# Substitutions in a minibinder against protein adenylyltransferase

Target, protein adenylyltransferase (possibly a single domain): MEKLRIDLPIEKIEDFCKKWKIQEFALFGSVLREDFRHDSDIDILVTFSEEAKHTLFDLVHMENELKEIFGREVDIVSRRGIETSRNYIRRNAILNSAEAVYAA

Starting minibinder: QYESDVDEFFERLKRIKSDGKSKEEAARKFLRFLERLLYFLYGNVGFRDEELMKEYIEAFYEYYLGRKSEESVREVLRKIADELLQ

The predicted pose of the binder on its target:
């Protein structure tokens, strides 16, 4: 909603989220700021449903699929994971700045 | 059964290891990837064995430092596939 530096393929994002059992898909980081470059990765905060049973291999699959969707590298951060982080400064920075673009 | 998953994951490690315009940038990108792996494991699998998770992350970091060979890392990934997907 704020200054997104890319066009969002909402239909593809929705299909991706349904496939991977994602409840919320949000952007954070430089994609929301003026320092976003043509070669910048897209930072994505996802909330997986409680029944999702993904592996670390699935993380790479998801990022590769999103690379095809966005046309550049993406970095997925699990919301449930970062909420357990003891690094409260980074945790709060990400959680307070993220902008949801899909919610189930 | 998991060899394509192992290959794809290892290719990601290899790509990130060489990514970046300086040694400092490459190191930062690699550690950032390891951090995201930790968040993913904590948040998604109910994985509570911190010592085992630490072992996996250390193996990937030793690969970055040149202390583990490609084959050794692939064996770690195969063990992860057997343990996490069961």
């Amino acid at each position: 909603m704020e200054k997104l530096r890319i066009d969002l393929p909402i239909e593809k994002i929705e299909d991706f989220c349904k496939k991977w059992k994602i409840q919320e898909f949000a952007l954070f980081g430089s994609v929301l700021r003026e320092d976003f470059r043509h070669d910048s990765d897209i930072d994505i905060l996802v909330t997986f449903s409680e029944e999702a049973k993904h592996t670390l291999f699935d993380l790479v699959h998801m990022e590769n699929e999103l690379k095809e969707i966005f046309g550049r590298e993406v970095d997925i951060v699990s919301r449930r994971g970062i909420e357990t982080s003891r690094n409260y400064i980074r945790r709060n920075a990400i959680l307070n700045s993220a902008e949801a673009v899909y919610a189930a | 059964q998991y060899e394509s998953d192992v290959d794809e994951f290892f290719e990601r490690l290899k790509r990130i290891k060489s990514d970046g315009k300086s040694k400092e940038e490459a190191a930062r990108k690699f550690l950032r990837f390891l951090e995201r792996l930790l968040y993913f494991l904590y948040g998604n699998v109910g994985f509570r064995d911190e010592e085992l998770m630490k072992e996996y992350i250390e193996a990937f970091y030793e690969y970055y430092l040149g202390r583990k060979s490609e084959e050794s890392v692939r064996e770690v990934l195969r063990k992860i596939a057997d343990e996490l997907l069961q």

All structures and binding outcomes described here were computed, and none was measured.

## 1. E8->Y + I80->F

Predicted affinity fell with E8->Y + I80->F. In helix 1 of the binder, E8 had rested against target V60 and hydrogen-bonded to H61 and N64, whereas tyrosine only lay against H61. In helix 4, F80 met the same target residues as isoleucine, L56 and F57, and binder L37 gained contact with L56. These changes did not establish which substitution was responsible. The starting design remained the parent.

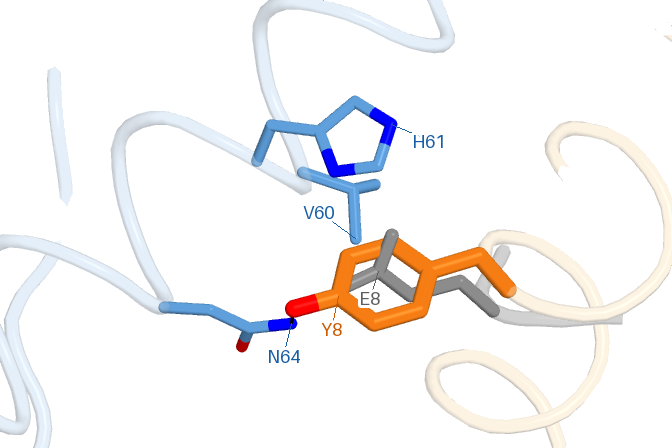
E8->Y beside target V60, H61 and N64, with the old side chain in gray, the new one in orange and target residues in blue. Each close-up shows one of several predicted models, with close polar atoms joined by dashes; some don't hold up in repeat predictions, and the text doesn't count them.

## 2. V6->T + R12->V + R15->D + R36->F

The mutant V6->T + R12->V + R15->D + R36->F ranked far lower and could not be placed reliably on the target. Binder R36, in helix 2, had formed salt bridges with target E63 and D75 and a hydrogen bond to the I76 backbone. Binder R12 had also paired with E63, while V6 touched target F57. Removing both arginines from an acidic patch probably outweighed any relief of the repulsion between binder R15 and target K67.

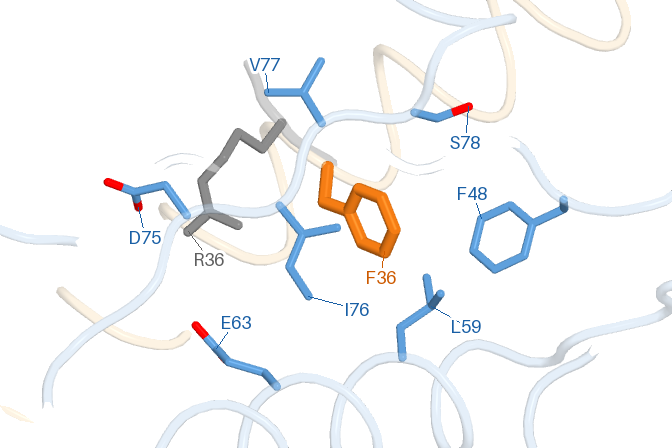
R36->F among target L59, E63, D75, I76 and V77.

## 3. F9->Y + E35->K + L77->F + I80->L

With F9->Y + E35->K + L77->F + I80->L, predicted affinity fell sharply, and no dependable complex emerged. Binder F9 had sat against target L56, F57 and V60, a nonpolar patch also contacted by binder I80 and, marginally, L77. A hydroxyl and two reshaped side chains may have fitted this surface poorly. The charge reversal at binder E35 also removed the partner of target R90.

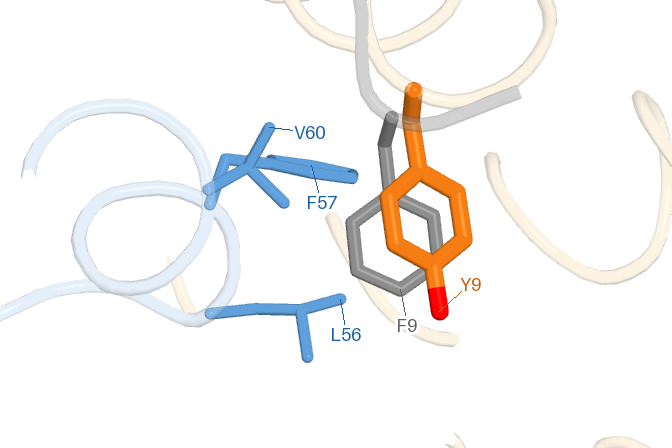
F9->Y next to target L56, F57 and V60.

## 4. R32->Y + Y39->R

The helix 2 pair R32->Y + Y39->R ranked higher and became the parent. Binder R32 had been close to another positive residue, target R90, whereas the tyrosine lay against target D75. At position 39, arginine kept the contacts with target G81 and S85 but lost I82.

Elsewhere, binder Y2 reached target F57, and binder R12 exchanged its hydrogen bond to target N64 for a salt bridge with E73 and a bond to the V74 backbone. Binder E8 and E35 stopped packing against target V60 and R90, respectively. Relief of charge repulsion was a plausible contributor, although neither substitution was tested alone.

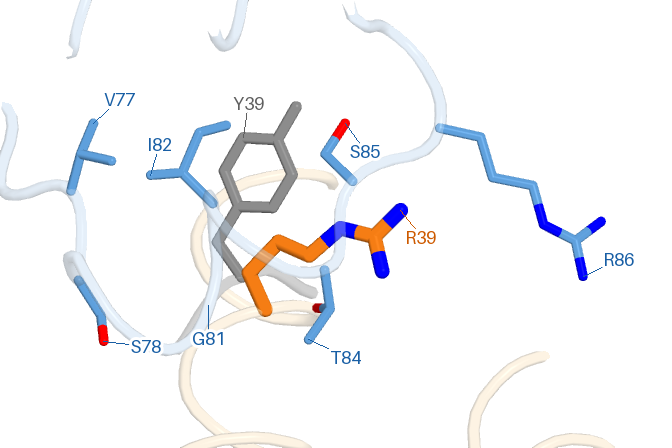
Y39->R near target G81, I82, T84 and S85.

## 5. R36->F + G43->E

Predicted affinity fell steeply for R36->F + G43->E, whose binding position was uncertain. Phenylalanine could reproduce neither the salt bridges from binder R36 to target E63 and D75 nor its hydrogen bond to I76. Binder G43 had only grazed target R80, and any attraction offered by glutamate did not rescue the mutant. This second loss involving R36 suggested that the acidic patch needed a positive partner.

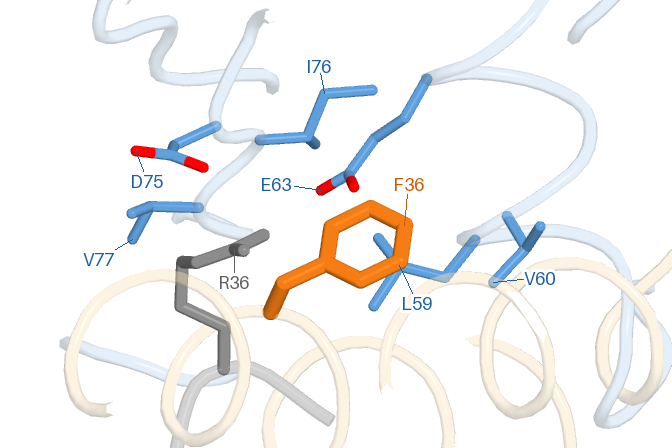
R36->F overlaid on the parent's pose, with target E63, D75, I76 and V77.

## 6. K21->R + L37->F + Y42->R + G43->D

The combination K21->R + L37->F + Y42->R + G43->D ranked far below the parent and yielded no reliable complex. Loop position 21 kept the positive charge that had paired with target D39. In helix 2, binder L37 had contacted target L59, where a ring may have been too bulky. Binder Y42 and G43 had only skimmed target T84 and R80, so their contacts explained little.

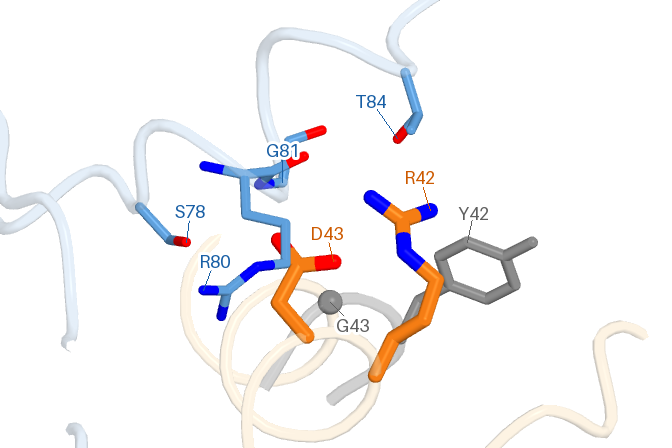
G43->D + Y42->R overlaid on the parent's pose, near target S78, R80, G81 and T84.

## 7. R12->K + Y32->L + E35->S + L41->Q

A large fall in predicted affinity followed R12->K + Y32->L + E35->S + L41->Q. Binder K12 retained target V60, E63 and E73 but lost the arginine's links to D75 and the V74 backbone. Binder L32 and S35 made no consistent contact, and Q41 only brushed target L56, against which leucine had packed.

Binder Y2 and V6 also lost target F57, and binder F33 lost target V60. New contacts from binder F40 and Y56 around target L56 did not compensate. Weaker nonpolar packing was a likely cause.

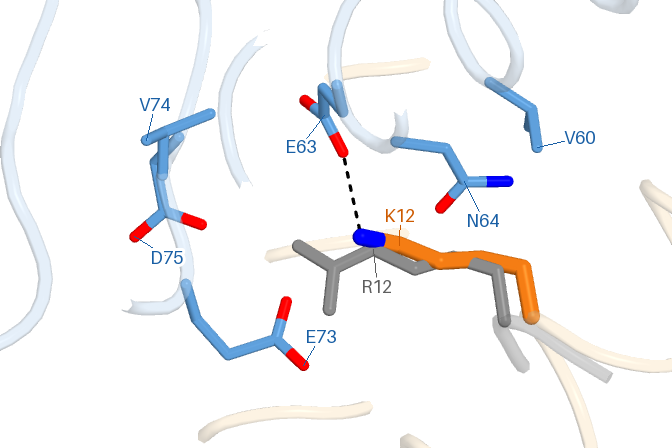
R12->K with target V60, E63, E73, V74 and D75.

## 8. R36->L + L84->P

R36->L + L84->P ranked much lower, with no trustworthy placement on the target. Like phenylalanine, leucine at binder position 36 offered no charge to target E63 and D75. Proline replaced a leucine that had touched target L56, and it may also have distorted helix 4, so the loss could not be assigned to R36 alone.

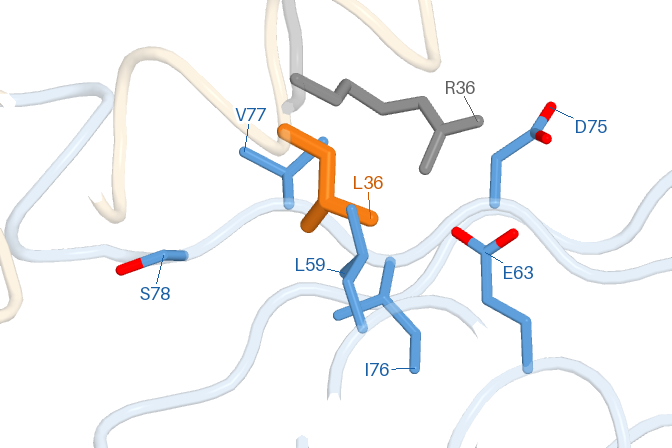
R36->L overlaid on the parent's pose, among target L59, E63, D75, I76 and V77.

## 9. F9->W + K29->R

For F9->W + K29->R, predicted affinity fell substantially and the complex was poorly defined. Binder K29 had made only slight contact with target D41, and arginine preserved its charge. Binder F9 had fitted against target L56, F57 and V60, making crowding by the larger tryptophan the more plausible explanation.

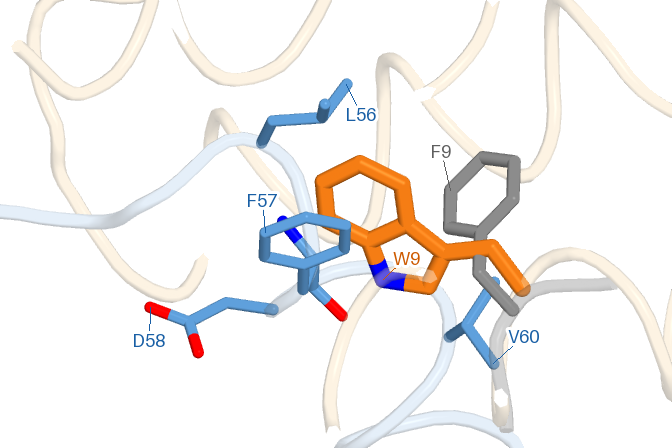
F9->W overlaid on the parent's pose, beside target L56, F57, D58 and V60.

## 10. E8->I + A81->D

Predicted affinity was essentially unchanged by E8->I + A81->D, and the parent was retained. Binder I8 lay against target H61, giving up the glutamate's hydrogen bonds to H61 and N64. In helix 4, D81 lost the alanine's contact with target F57 and scarcely reached L56. Unless the two effects cancelled, neither original interaction was essential, which pointed toward the added aromatic bulk as the problem in mutant 1.

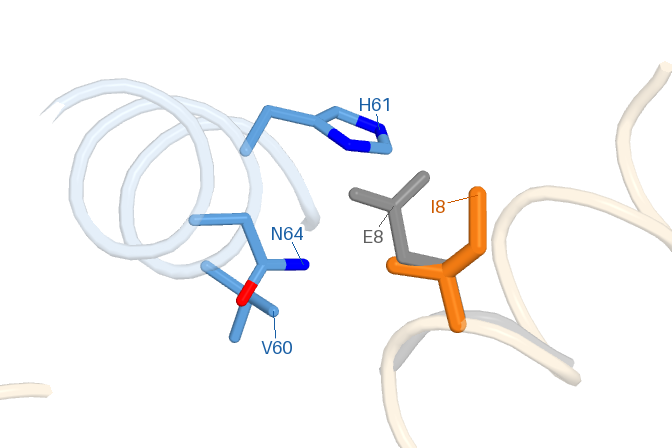
E8->I near target V60, H61 and N64.

## 11. V6->I + K21->P + F33->W + E35->D

The mutant V6->I + K21->P + F33->W + E35->D ranked far lower and had no well-determined binding position. Binder V6 and F33 had touched target F57 and V60, respectively, and enlarging both may have overfilled the nonpolar interface. Proline removed the charge that paired binder K21 with target D39 and could have constrained the loop. Binder E35, here shortened, had only grazed target S85.

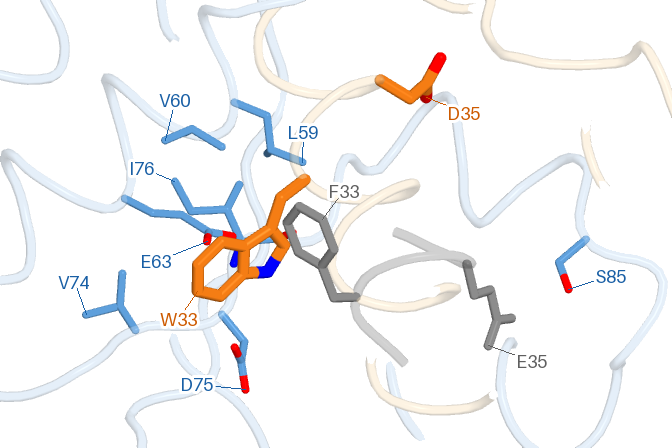
F33->W + E35->D overlaid on the parent's pose, with target L59, V60, E63, D75 and S85.

## 12. R12->K + N44->D + K54->R + A81->D

Predicted affinity rose with R12->K + N44->D + K54->R + A81->D, and all four substitutions were carried forward. In helix 2, D44 kept the asparagine's contacts with target F48 and S78 while turning a hydrogen bond to R80 into a salt bridge. Binder K12 held target V60, E63 and E73 but lost V74 and D75. Binder position 54 still had no consistent contact, and D81 only skimmed target L56 and F57.

In addition, binder R39 gained hydrogen bonds to target T84, and binder D5 settled against target H61. The new charge pair offered the clearest explanation, though it was not isolated. The result also suggested that R12->K had not been the main liability in mutant 7.

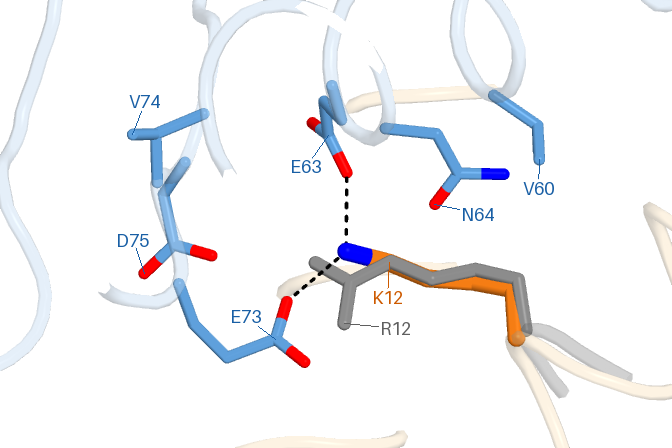
R12->K beside target V60, E63, N64, E73, V74 and D75.

## 13. Q1->S + D5->E

Q1->S + D5->E ranked higher and replaced the parent. Neither residue at binder position 1 engaged the target consistently. In helix 1, E5 kept the aspartate's contact with target F57 and its hydrogen bond to H61, although it no longer packed against that histidine.

Further away, binder R15 and V45 gained contact with target E73 and T55, and the backbone partner of binder R39 switched from target T84 to G81. Binder E35 lost its salt bridge to target R90, and binder L84 left target L56. These mixed changes did not clearly explain the gain.

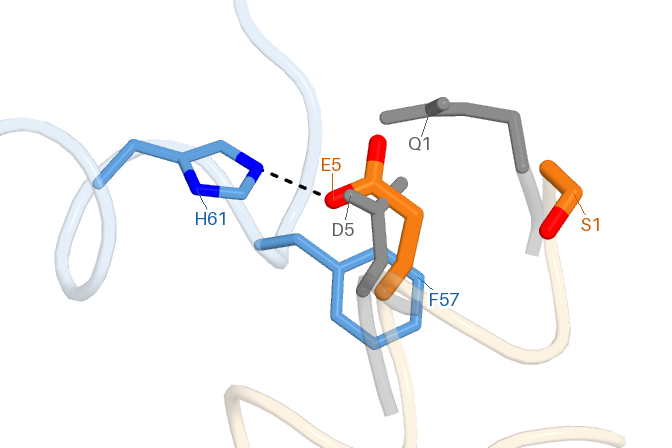
D5->E + Q1->S with target F57 and H61.

## 14. K21->R + E35->K

With K21->R + E35->K, predicted affinity fell far below that of the parent, and the binder could not be positioned reliably. Binder K21 had paired with target D39 while lying near R37, a setting that may have suited the larger arginine less well. Binder E35 had hardly touched target R90, but lysine could have introduced repulsion there. Such sparse contacts did not fully account for the size of the loss.

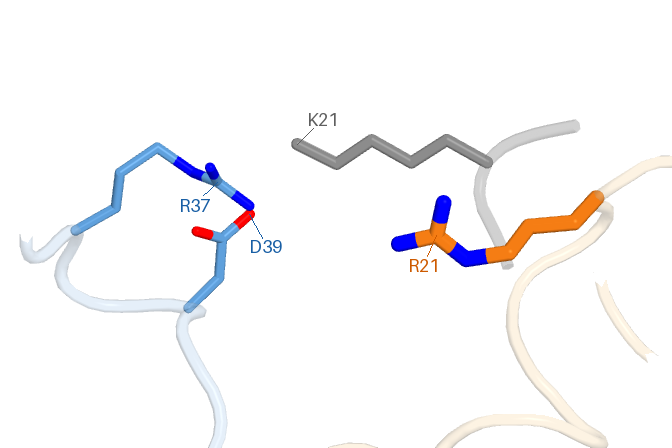
K21->R overlaid on the parent's pose, near target R37 and D39.

## 15. K12->E + F40->W

K12->E + F40->W ranked much lower and gave no dependable complex. Glutamate brought a negative charge to a binder position that had paired with target E63 and E73. Binder F40 had nestled among target F48, H54, L59 and M62, where tryptophan may have lacked room. Repulsion, crowding or both could have been responsible.

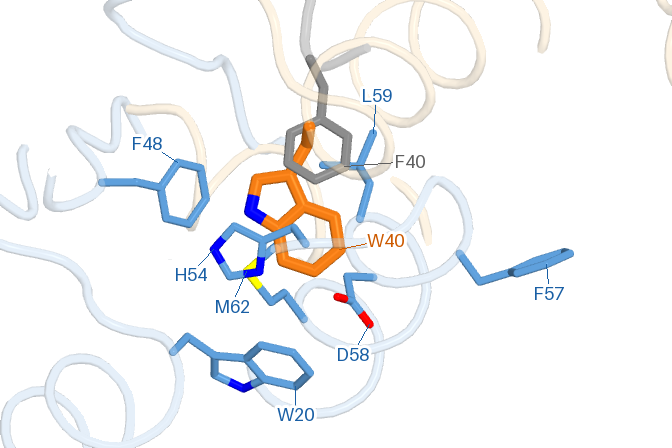
F40->W overlaid on the parent's pose, among target F48, H54, L59 and M62.

## 16. F9->L + R15->L + Y42->L + L77->Y

Predicted affinity fell sharply after F9->L + R15->L + Y42->L + L77->Y. Binder L9 only brushed target V60, whereas phenylalanine had covered both F57 and V60. Binder L15 removed a like charge near target K67 but sacrificed the salt bridge to E73 and the hydrogen bond to N64. Binder L42 lost target T84, and Y77 met target L56 in place of F57.

Binder K12 and F33 also lost target V60, and binder K29 lost its salt bridge to target D41. Contacts from binder D81 and L84 to target L56, and a restored pairing of binder E35 with target R90, did not compensate. Poorer coverage of target F57 and V60 probably contributed.

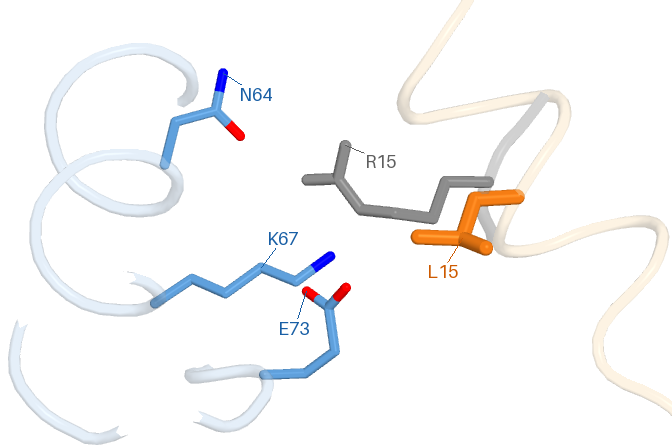
R15->L next to target N64, K67 and E73.

## Final design and target preferences

The best design was mutant 13, which ranked far higher than the start and had a confidently predicted interface. It carried Q1->S + D5->E + R12->K + R32->Y + Y39->R + N44->D + K54->R + A81->D.

Final sequence: SYESEVDEFFEKLKRIKSDGKSKEEAARKFLYFLERLLRFLYGDVGFRDEELMREYIEAFYEYYLGRKSEESVREVLRKIDDELLQ

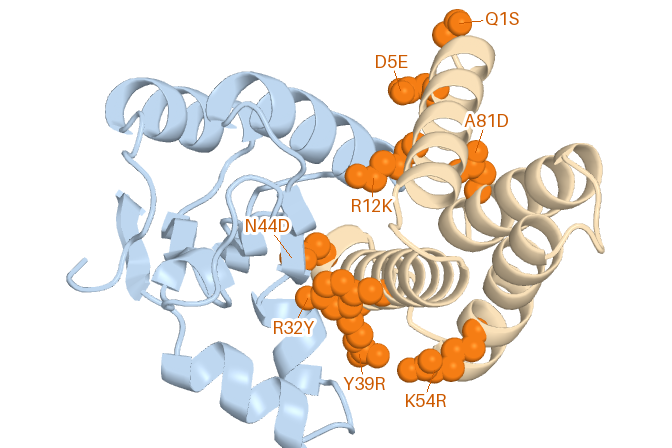
The final complex, with the target in pale blue, the binder in pale orange and side chains that differ from the start as orange spheres.

Because every mutant combined substitutions, preferences at single positions remained inferences. The predictions favored a closely fitted nonpolar center, with binder Y2, V6, F9, F33, L41, L77 and I80 covering target L56, F57 and V60. Beside them, binder L37 met target L59, and binder F40 sat among target F48, H54, L59 and M62. Phenylalanine fared best among the residues tried at positions 9, 33 and 40.

Around this center, the predictions favored complementary charges: positive side chains at binder positions 12, 15 and 36 for target E63, E73 and D75, lysines at 21 and 29 for target D39 and D41, and aspartate at 44 for target R80. Higher ranks also accompanied an uncharged tyrosine at 32, an arginine at 39 near target G81 and T84, and a glutamate at 5 bonded to target H61.

The predictions argued against replacing binder R36 with a nonpolar residue, placing an acid at 12 or a lysine at 35, introducing proline at 21 or 84, and enlarging, shrinking or adding polarity to the central nonpolar side chains.